# Side-chain changes in a nanobody modelled against an AraC/XylS-type domain

An aspartate, its negative charge set among valines and a tyrosine, marked the site examined here. The target was an HTH AraC/XylS-type domain-containing protein from an uncultured Woeseiaceae bacterium, and the binder was a 115-residue nanobody. All structures and binding outcomes were computed, and no affinity measurement supports them.

Target sequence: MKHGGDFIDSLNRVLGQSYTTSTLSVSQMAARMRISERQLQRRVKALTGLSPKQYLRRYRLEQSLVYLRDGVPVGEVAKAAGFSSHAYFTSCFKAEFGATPSRFQQGCR

Starting nanobody: EVQLVESGGGLVQAGESLRLSCAASGSIARFNFLGWYRQPPGKQREGVAAILGPDYLVYAESVKGRFAISKANAKNTVYLQMNSLRPEDTAVYYCKVSNLPASYWGQGTQVTVSS

Structure prediction before any mutation:
């Protein structure tokens, strides 16, 4: 049986290889982890307090911080981080970090 | 700590090609940003091309269709293939690799394109 830390490490490895695919589904995450979708939901919730969908969204947002800091044009960042909608990305980013991606990037100088 | 060494720069004529290499002293697989920047004479450093995450490629508008960024994880090396070079491509080219919180820069390689 894997420890909680080992499970999260495995999940992060799977996400690191696939998070930029905007159509990545919870069922595909579970398949790559070689567990059922129900087990994925249970384990992620128990270990992080999040659903797998919420976990993936946060993961993508964290990756976008590096892109913004390093000067990637804001118009590219949403797609590069795996968001299918620029508007949705901006809304999620602001909710998570307290500022729009554009404002955040301006402050990285 | 990772050290980056760029190579492959030089003096070429307009229309010619160069391939830049950025050799890392350690694994590049752990970085989610791999990029090339350039600093033209008397100007600020600007982004040229980047690989984001596993395979998302971004290019500055001025180099699209002419430059190609790639990587070889097994060799811990990032490449920039520069085709159809123009005098305005003259610059010191820098490579950068990043994740949170770390960011590492190379020392740069000079590219000079004469007409």
């Amino acid at each position: 049986m894997k420890h909680g830390g080992d499970f999260i490490d495995s999940l992060n490895r799977v996400l690191g290889q696939s998070y930029t695919t905007s159509t990545l589904s919870v069922s595909q995450m579970a398949a790559r982890m070689r567990i059922s979708e129900r087990q994925l939901q249970r384990r992620v919730k128990a270990l992080t307090g999040l659903s797998p969908k919420q976990y993936l969204r946060r993961y993508r947002l964290e990756q976008s911080l590096v892109y913004l800091r390093d000067g990637v044009p804001v118009g590219e960042v949403a797609k590069a981080a795996g968001f299918s909608s620029h508007a949705y990305f901006t809304s999620c980013f602001k909710a998570e970090f307290g500022a729009t991606p554009s404002r955040f990037q301006q402050g990285c100088r | 700590e990772v050290q980056l060494v760029e190579s492959g720069g030089g003096l070429v004529q307009a229309g010619e090609s160069l391939r830049l290499s950025c050799a890392a002293s350690g694994s590049i697989a752990r970085f989610n940003f791999l990029g090339w920047y350039r600093q033209p004479p008397g100007k600020q450093r600007e982004g040229v091309a980047a690989i984001l995450g596993p395979d998302y490629l971004v290019y500055a508008e001025s180099v699209k269709g002419r430059f190609a960024i790639s990587k070889a994880n097994a060799k811990n090396t990032v490449y920039l293939q520069m085709n159809s070079l123009r005098p305005e491509d003259t610059a010191v080219y820098y490579c950068k690799v990043s994740n949170l919180p770390a960011s590492y820069w190379g020392q740069g390689t000079q590219v000079t394109v004469s007409s």

Residues were numbered sequentially along each chain, without an antibody numbering scheme. In the starting model, the target aspartate, Asp70, met binder Phe33 from CDR1, Tyr37 from the framework, and Lys96 and Ser98 from CDR3. The binder's CDR2 lay against target Tyr67, Val72, Glu76, Lys79 and Ala80. Each variant was made from the running best and compared with it.

## 1. Asn32Thr

Asn32Thr, in CDR1, was predicted to improve binding. The asparagine had hydrogen-bonded to target Gln63 and rested against Val66. Threonine kept both contacts, added a hydrogen bond to target Tyr19 and also packed against Tyr67. Its hydroxyl and methyl groups probably suited this partly polar, partly hydrophobic patch in the starting context. The variant became the running best.

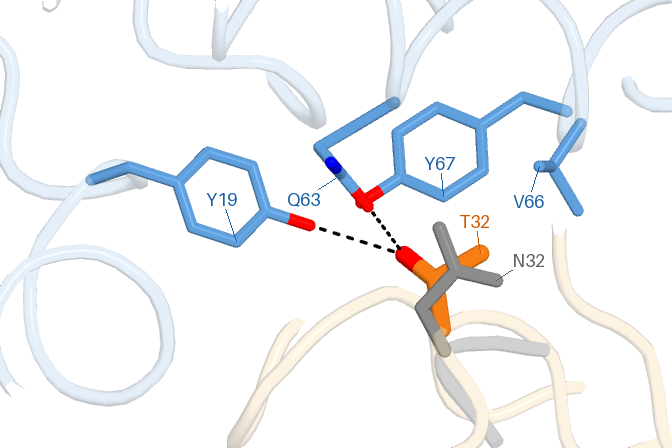
Asn32Thr near target Tyr19, Gln63, Val66 and Tyr67, with the old side chain in gray, the new one in orange and target residues in blue. The close-ups each come from a single predicted structure, whose polar contacts are dashed; the description keeps to bonds found in a majority of the models.

## 2. Ser98Leu

The CDR3 change Ser98Leu was expected to reduce affinity sharply. Serine had formed a hydrogen bond with target Asp70, whereas the leucine variant could not be placed reliably on the target. A larger, nonpolar side chain may have been hard to accommodate beside the carboxylate. Ser98 was retained.

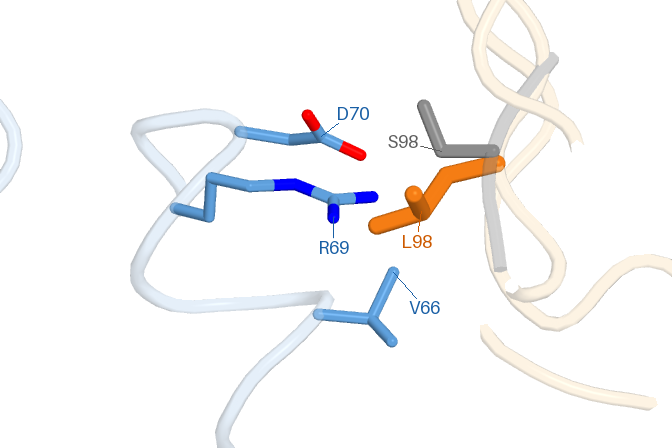
Ser98Leu, overlaid on the earlier design's pose, with target Val66, Arg69 and Asp70.

## 3. Ser98Pro + Asn99Arg

Together, Ser98Pro + Asn99Arg were computed to be highly unfavorable. Binder Ser98 had hydrogen-bonded to target Asp70, and the backbone of binder Asn99 to target Arg69, but the variant had no dependable binding arrangement. Proline could have distorted CDR3, and the new arginine could have been repelled by Arg69. These possibilities were not separated, and neither change was kept.

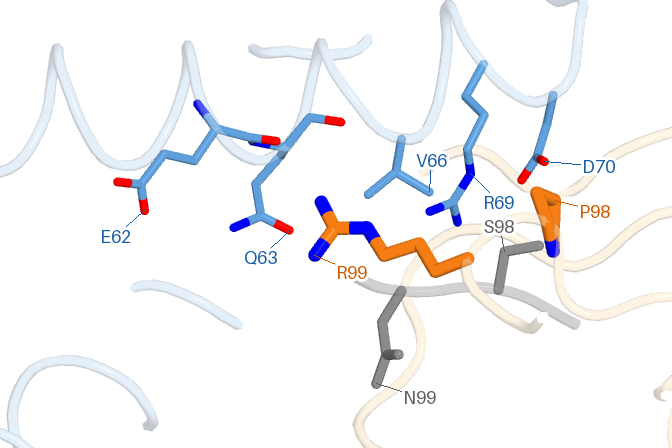
Ser98Pro + Asn99Arg, overlaid on the earlier design's pose, with target Glu62, Gln63, Val66, Arg69 and Asp70.

## 4. Tyr56Leu

In CDR2, Tyr56Leu was predicted to destabilize the complex severely. Tyrosine had hydrogen-bonded to target Glu76 while lying against Lys79 and Ala80. With leucine, the nanobody's position became uncertain. The loss of both a flat ring and a hydroxyl was a plausible cause, and the tyrosine stayed.

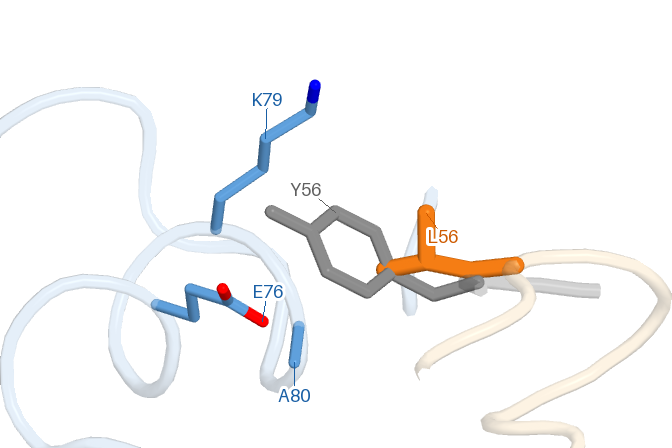
Tyr56Leu beside target Glu76, Lys79 and Ala80.

## 5. Phe33Asn + Tyr56Glu

Phe33Asn + Tyr56Glu was predicted to impair binding greatly. The pair removed the CDR1 ring that had covered target Asp70 and Val72, along with the CDR2 ring at Glu76, Lys79 and Ala80. No convincing complex emerged. Both replacements offered less nonpolar surface, and glutamate would have brought a like charge near target Glu76, although neither effect was isolated. The pair was discarded.

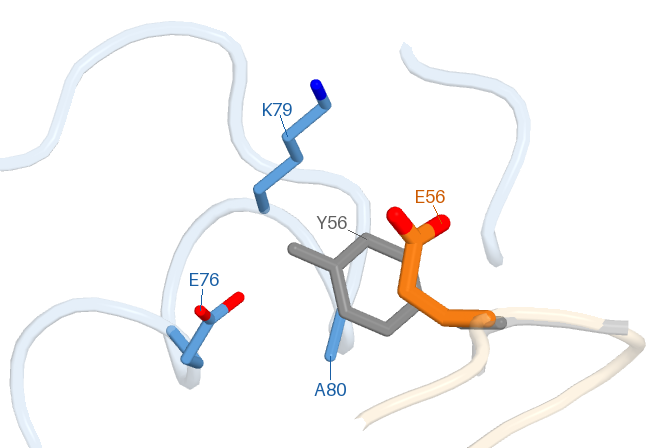
Tyr56Glu, overlaid on the earlier design's pose, with target Glu76, Lys79 and Ala80.

## 6. Phe33Leu + Val58Arg

The combination Phe33Leu + Val58Arg was expected to enhance affinity substantially. In CDR1, leucine kept the phenylalanine's contact with target Asp70 but gave up Val72. In CDR2, valine had only grazed target Glu76, whereas arginine formed a salt bridge with it and packed against both Glu76 and Val72. A long side chain with a positive tip appeared well matched to an acid beside a hydrophobic residue, though the gain could not be assigned to either change alone.

Binder Tyr37 also moved its hydrogen bond from the backbone of target Asp70 to the side chain and packed against that residue. Binder Thr32 settled against target Gln63 but lost its bond to Tyr19, and binder Ser98 lost its bond to Asp70. Both changes entered the running best.

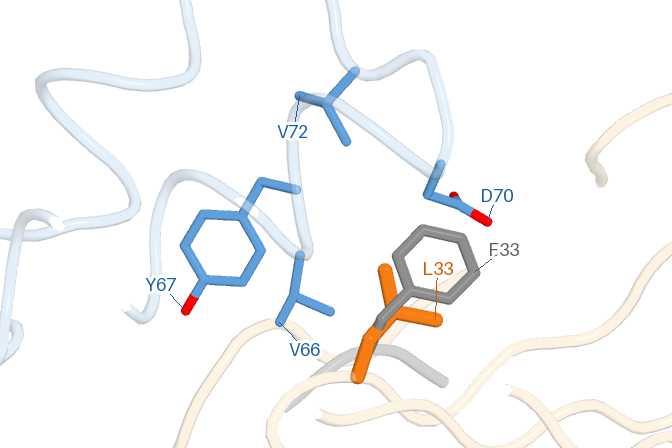
Phe33Leu among target Val66, Tyr67, Asp70 and Val72.

## 7. Leu33Val + Leu100Phe

Leu33Val + Leu100Phe was predicted to be very harmful. Binder Leu33 had contacted target Asp70, and Leu100 in CDR3 had rested on target Leu65 and Val66. The variant lacked a well-defined placement. Both new residues were hydrophobic, which suggested a problem of shape, with valine too short, phenylalanine too bulky, or both. The two leucines were retained.

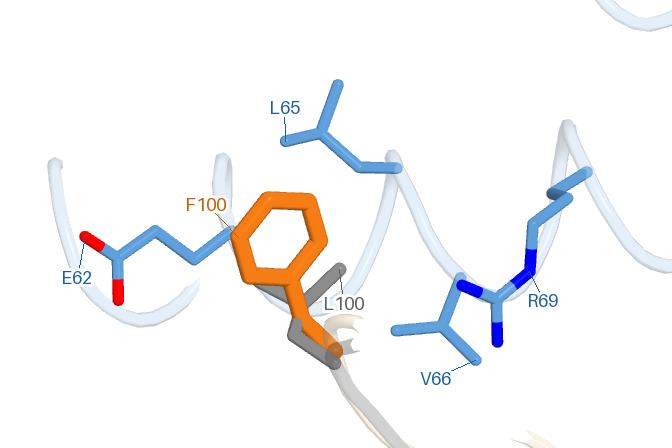
Leu100Phe near target Glu62, Leu65, Val66 and Arg69.

## 8. Thr32Asn + Leu34Val

The CDR1 pair Thr32Asn + Leu34Val was computed to be strongly unfavorable. Asparagine preserved threonine's contacts with target Gln63 and Val66 but no longer packed against Tyr67. Binder position 34 had no persistent target contact with either side chain. Farther away, binder Tyr37 stopped packing against target Asp70, and binder Tyr56 lost both its hydrogen bond and its packing with target Glu76. The spread of these losses suggested a shift across the interface, and the pair was not kept.

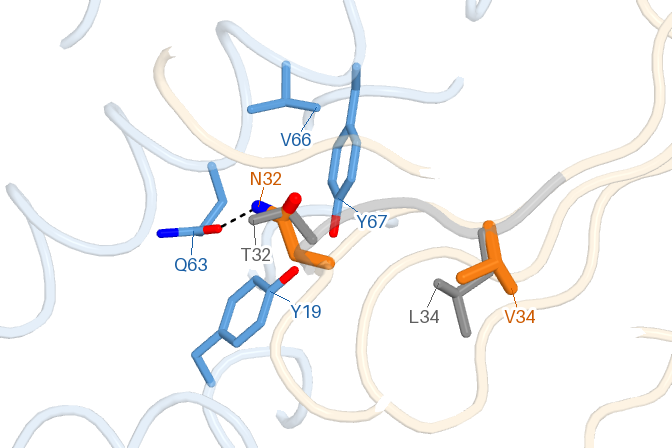
Thr32Asn + Leu34Val, shown with target Tyr19, Gln63, Val66 and Tyr67.

## 9. Thr32Asn

On its own, Thr32Asn was predicted to impair binding markedly. The hydrogen bond to target Gln63 survived, and the residue's backbone bonded to target Tyr67, but threonine's packing against Gln63, Val66 and Tyr67 disappeared. Binder Tyr56 and Arg58 also ceased to pack against target Glu76. Leu34Val was therefore not needed for a large predicted loss. In this background, threonine seemed to seat the nanobody better, and it was retained.

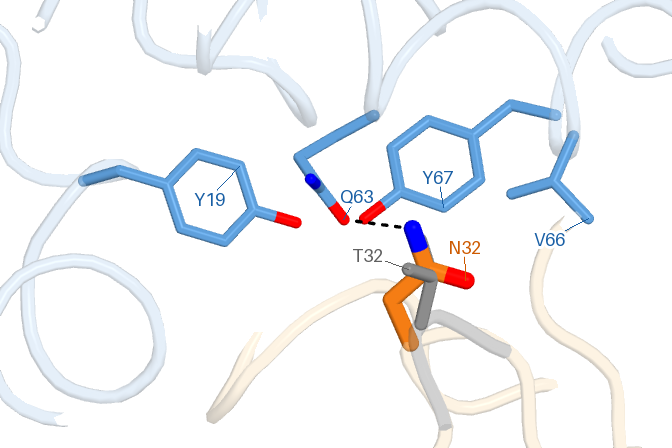
Thr32Asn beside target Tyr19, Gln63, Val66 and Tyr67.

## 10. Leu100Met

Leu100Met, in CDR3, was expected to reduce affinity. Leucine had spanned target Leu65 and Val66, while methionine touched only Val66. Binder Ser98 and Ser103 gained hydrogen bonds to target Asp70 and Arg69, respectively, but binder Tyr37 lost its hydrogen bond and packing with Asp70. Branched leucine probably fitted the helix surface better than the more flexible methionine, and it stayed in the running best.

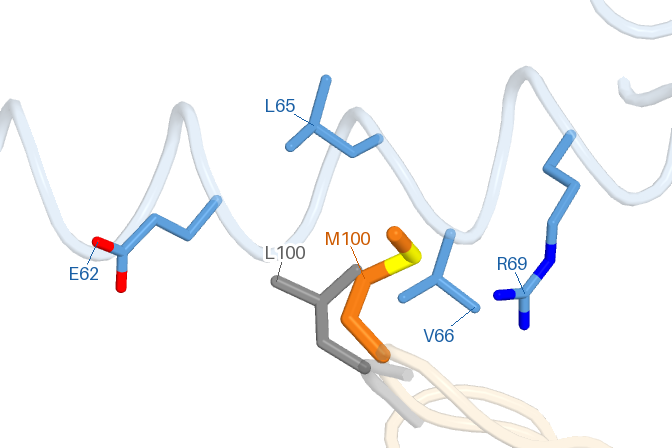
Leu100Met near target Glu62, Leu65, Val66 and Arg69.

## 11. Leu33Gly + Leu100Ser

For Leu33Gly + Leu100Ser, the change was predicted to destabilize the complex greatly. The binder leucines had packed against target Asp70 and against Leu65 and Val66, respectively, and without them the model gave no reliable arrangement. Glycine and serine would have left much of that surface uncovered, and glycine might also have loosened CDR1. The individual contributions remained unknown, and neither change was adopted.

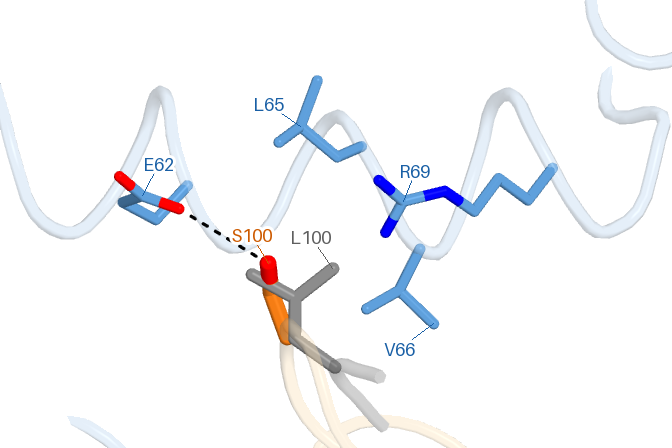
Leu100Ser with target Glu62, Leu65, Val66 and Arg69.

## 12. Tyr56Phe + Ser103Pro

Tyr56Phe + Ser103Pro was predicted to be harmful. Phenylalanine maintained packing against target Lys79 and Ala80 but lost the tyrosine's hydrogen bond and packing with Glu76. In CDR3, position 103 only brushed target Arg69 as either serine or proline. Binder Ser98 gained a hydrogen bond to Arg69, while binder Pro54 lost contact with target Tyr19.

Alongside the Tyr56Leu result, this suggested that the ring supported placement and the hydroxyl added a useful bond, although proline could have contributed to the decline. The running best was unchanged.

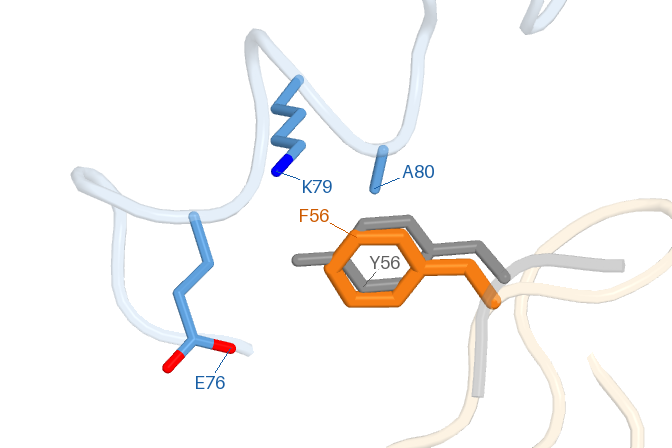
Tyr56Phe beside target Glu76, Lys79 and Ala80.

## 13. Leu52Tyr + Lys96Arg

Leu52Tyr + Lys96Arg was expected to reduce affinity drastically. In CDR2, Leu52 had nestled among target Tyr67, Val72 and Ala80, and in CDR3, Lys96 had formed a salt bridge with target Asp70. The variant's placement was unresolved. Because arginine preserved the positive charge, crowding by one or both larger side chains was a reasonable inference. Both changes were set aside.

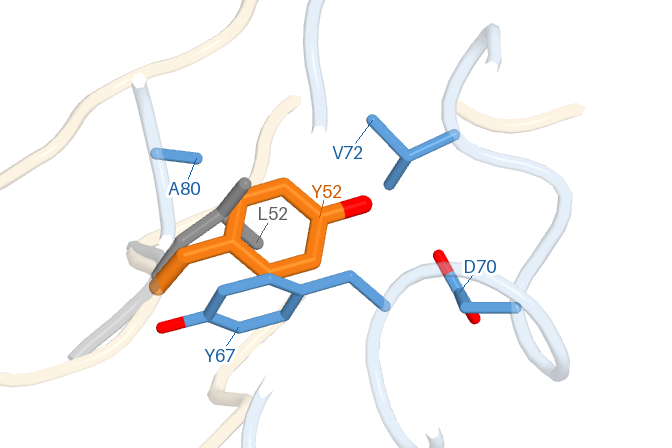
Leu52Tyr, overlaid on the earlier design's pose, with target Tyr67, Asp70, Val72 and Ala80.

## 14. Thr32Asn + Pro101Val

Thr32Asn + Pro101Val was predicted to stabilize the complex. Asparagine kept the hydrogen bond to target Gln63 and the packing against Val66 and Tyr67, losing only the packing against Gln63. In CDR3, the backbone of Pro101 had hydrogen-bonded to target Arg69, whereas valine made no lasting target contact. Binder Leu33 gained a contact with target Val66.

Thr32Asn alone had been computed to be strongly unfavorable in the same background, so the reversal depended on Pro101Val, which was not tried by itself. The contacts did not readily explain it, although removing proline may have let CDR3 adjust. Both changes were carried into the running best.

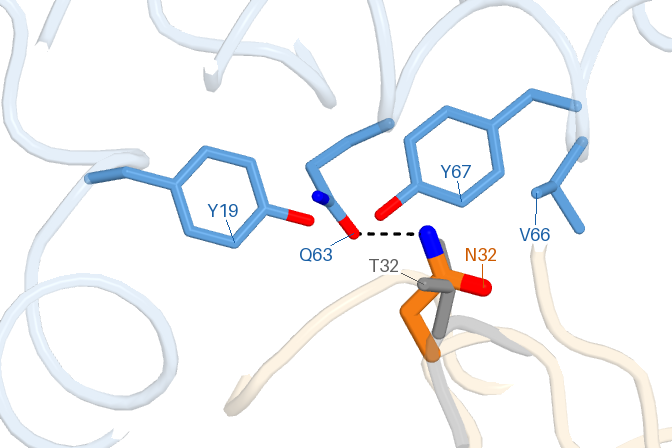
Thr32Asn among target Tyr19, Gln63, Val66 and Tyr67.

## 15. Ser98Phe

Ser98Phe was computed to be highly unfavorable. In the running best, this CDR3 serine made only marginal contact with target Val66, yet phenylalanine left the nanobody without a credible placement. Since the serine no longer bonded to target Asp70, limited room or a requirement of the loop's shape better explained the results at this position. Ser98 was again retained.

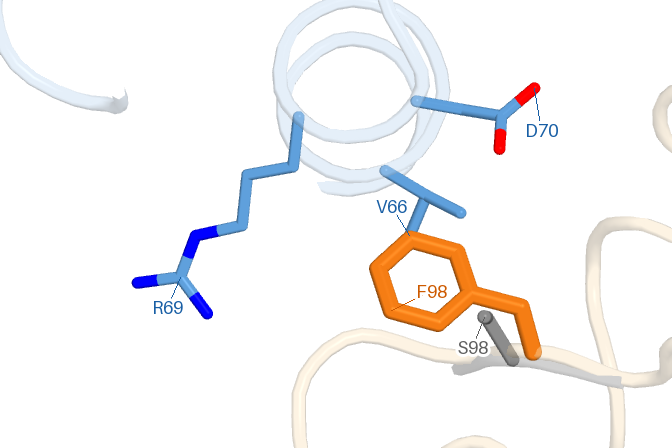
Ser98Phe near target Val66, Arg69 and Asp70.

## 16. Gly53Trp

The CDR2 change Gly53Trp was predicted to impair binding severely. Glycine had hydrogen-bonded through its backbone to target Tyr67, and no trustworthy complex was obtained with tryptophan. The large ring probably obstructed this close approach or altered the loop's conformation. Glycine remained in place.

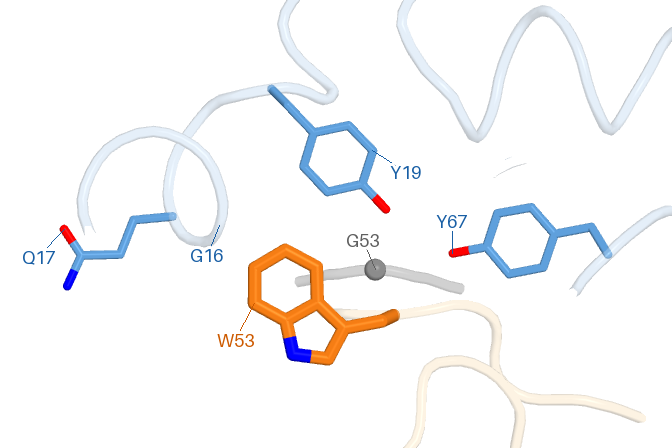
Gly53Trp with target Gly16, Gln17, Tyr19 and Tyr67.

## 17. Leu33Asp + Ser98Val

Leu33Asp + Ser98Val was predicted to be very harmful. Binder Leu33 had packed against target Val66 and Asp70, with binder Ser98 just reaching Val66. The variant did not settle into a clear binding position. Aspartate would have exchanged nonpolar packing for a negative charge beside target Asp70, and valine may have crowded CDR3. Either could have accounted for the result, and neither was kept.

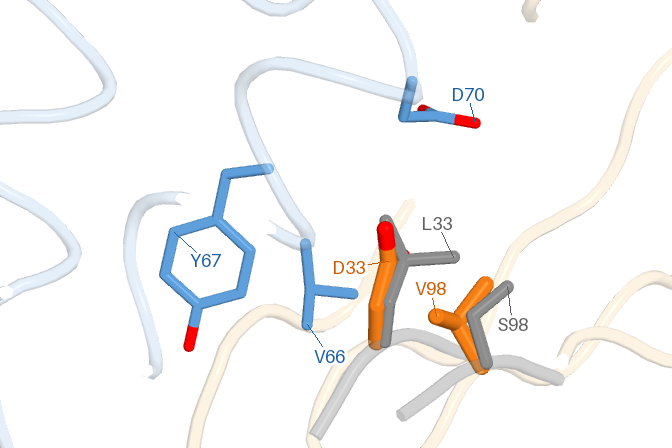
Leu33Asp + Ser98Val, overlaid on the earlier design's pose, with target Val66, Tyr67 and Asp70.

## The best design and the target's preferences

Variant 14 was the best overall. It had a confidently modelled interface and was expected to bind far better than the starting nanobody. It differed from the start by Phe33Leu + Val58Arg + Pro101Val, position 32 having returned to asparagine.

Final nanobody: EVQLVESGGGLVQAGESLRLSCAASGSIARFNLLGWYRQPPGKQREGVAAILGPDYLRYAESVKGRFAISKANAKNTVYLQMNSLRPEDTAVYYCKVSNLVASYWGQGTQVTVSS

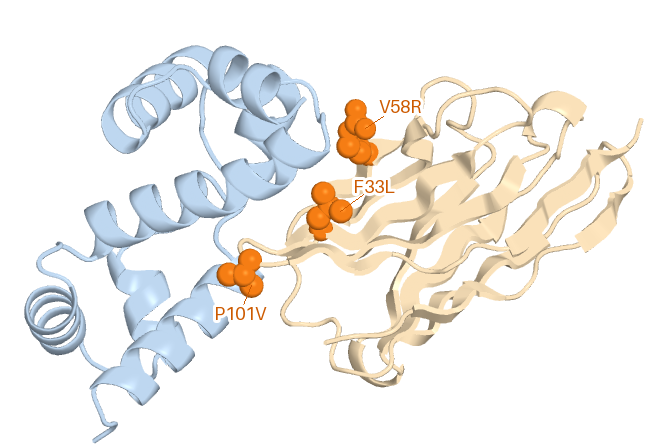
The whole final complex, with the target in pale blue, the binder in pale orange and side chains that differ from the start as orange spheres.

The predictions favored a positive partner for each of two target acids, with binder Lys96 at Asp70 and binder Arg58 at Glu76. Each acid also received a hydrogen bond from a binder tyrosine, Tyr37 and Tyr56 respectively, and the ring of Tyr56 covered target Lys79 and Ala80. Binder leucines supplied much of the remaining packing: Leu33 at target Val66 and Asp70, Leu52 at Tyr67, Val72 and Ala80, and Leu100 at Glu62 and Leu65. Binder Pro54 lay against target Gln17, Tyr19 and Thr20, and binder Asp55 hydrogen-bonded to Thr20, but neither was varied.

At binder position 32, the predictions favored a small polar residue that bonded to target Gln63 and packed against Val66 and Tyr67. Threonine was preferred alongside Pro101, while asparagine served well with Val101. They also favored keeping glycine at position 53 and serine at position 98, and avoiding bulk at either. They argued against losing the tyrosine at 56 or replacing the leucine at 100. With less certainty, because those changes came in pairs, they disfavored short or polar side chains at 33, larger ones at 52 and 96, and new negative charges facing target Asp70 or Glu76.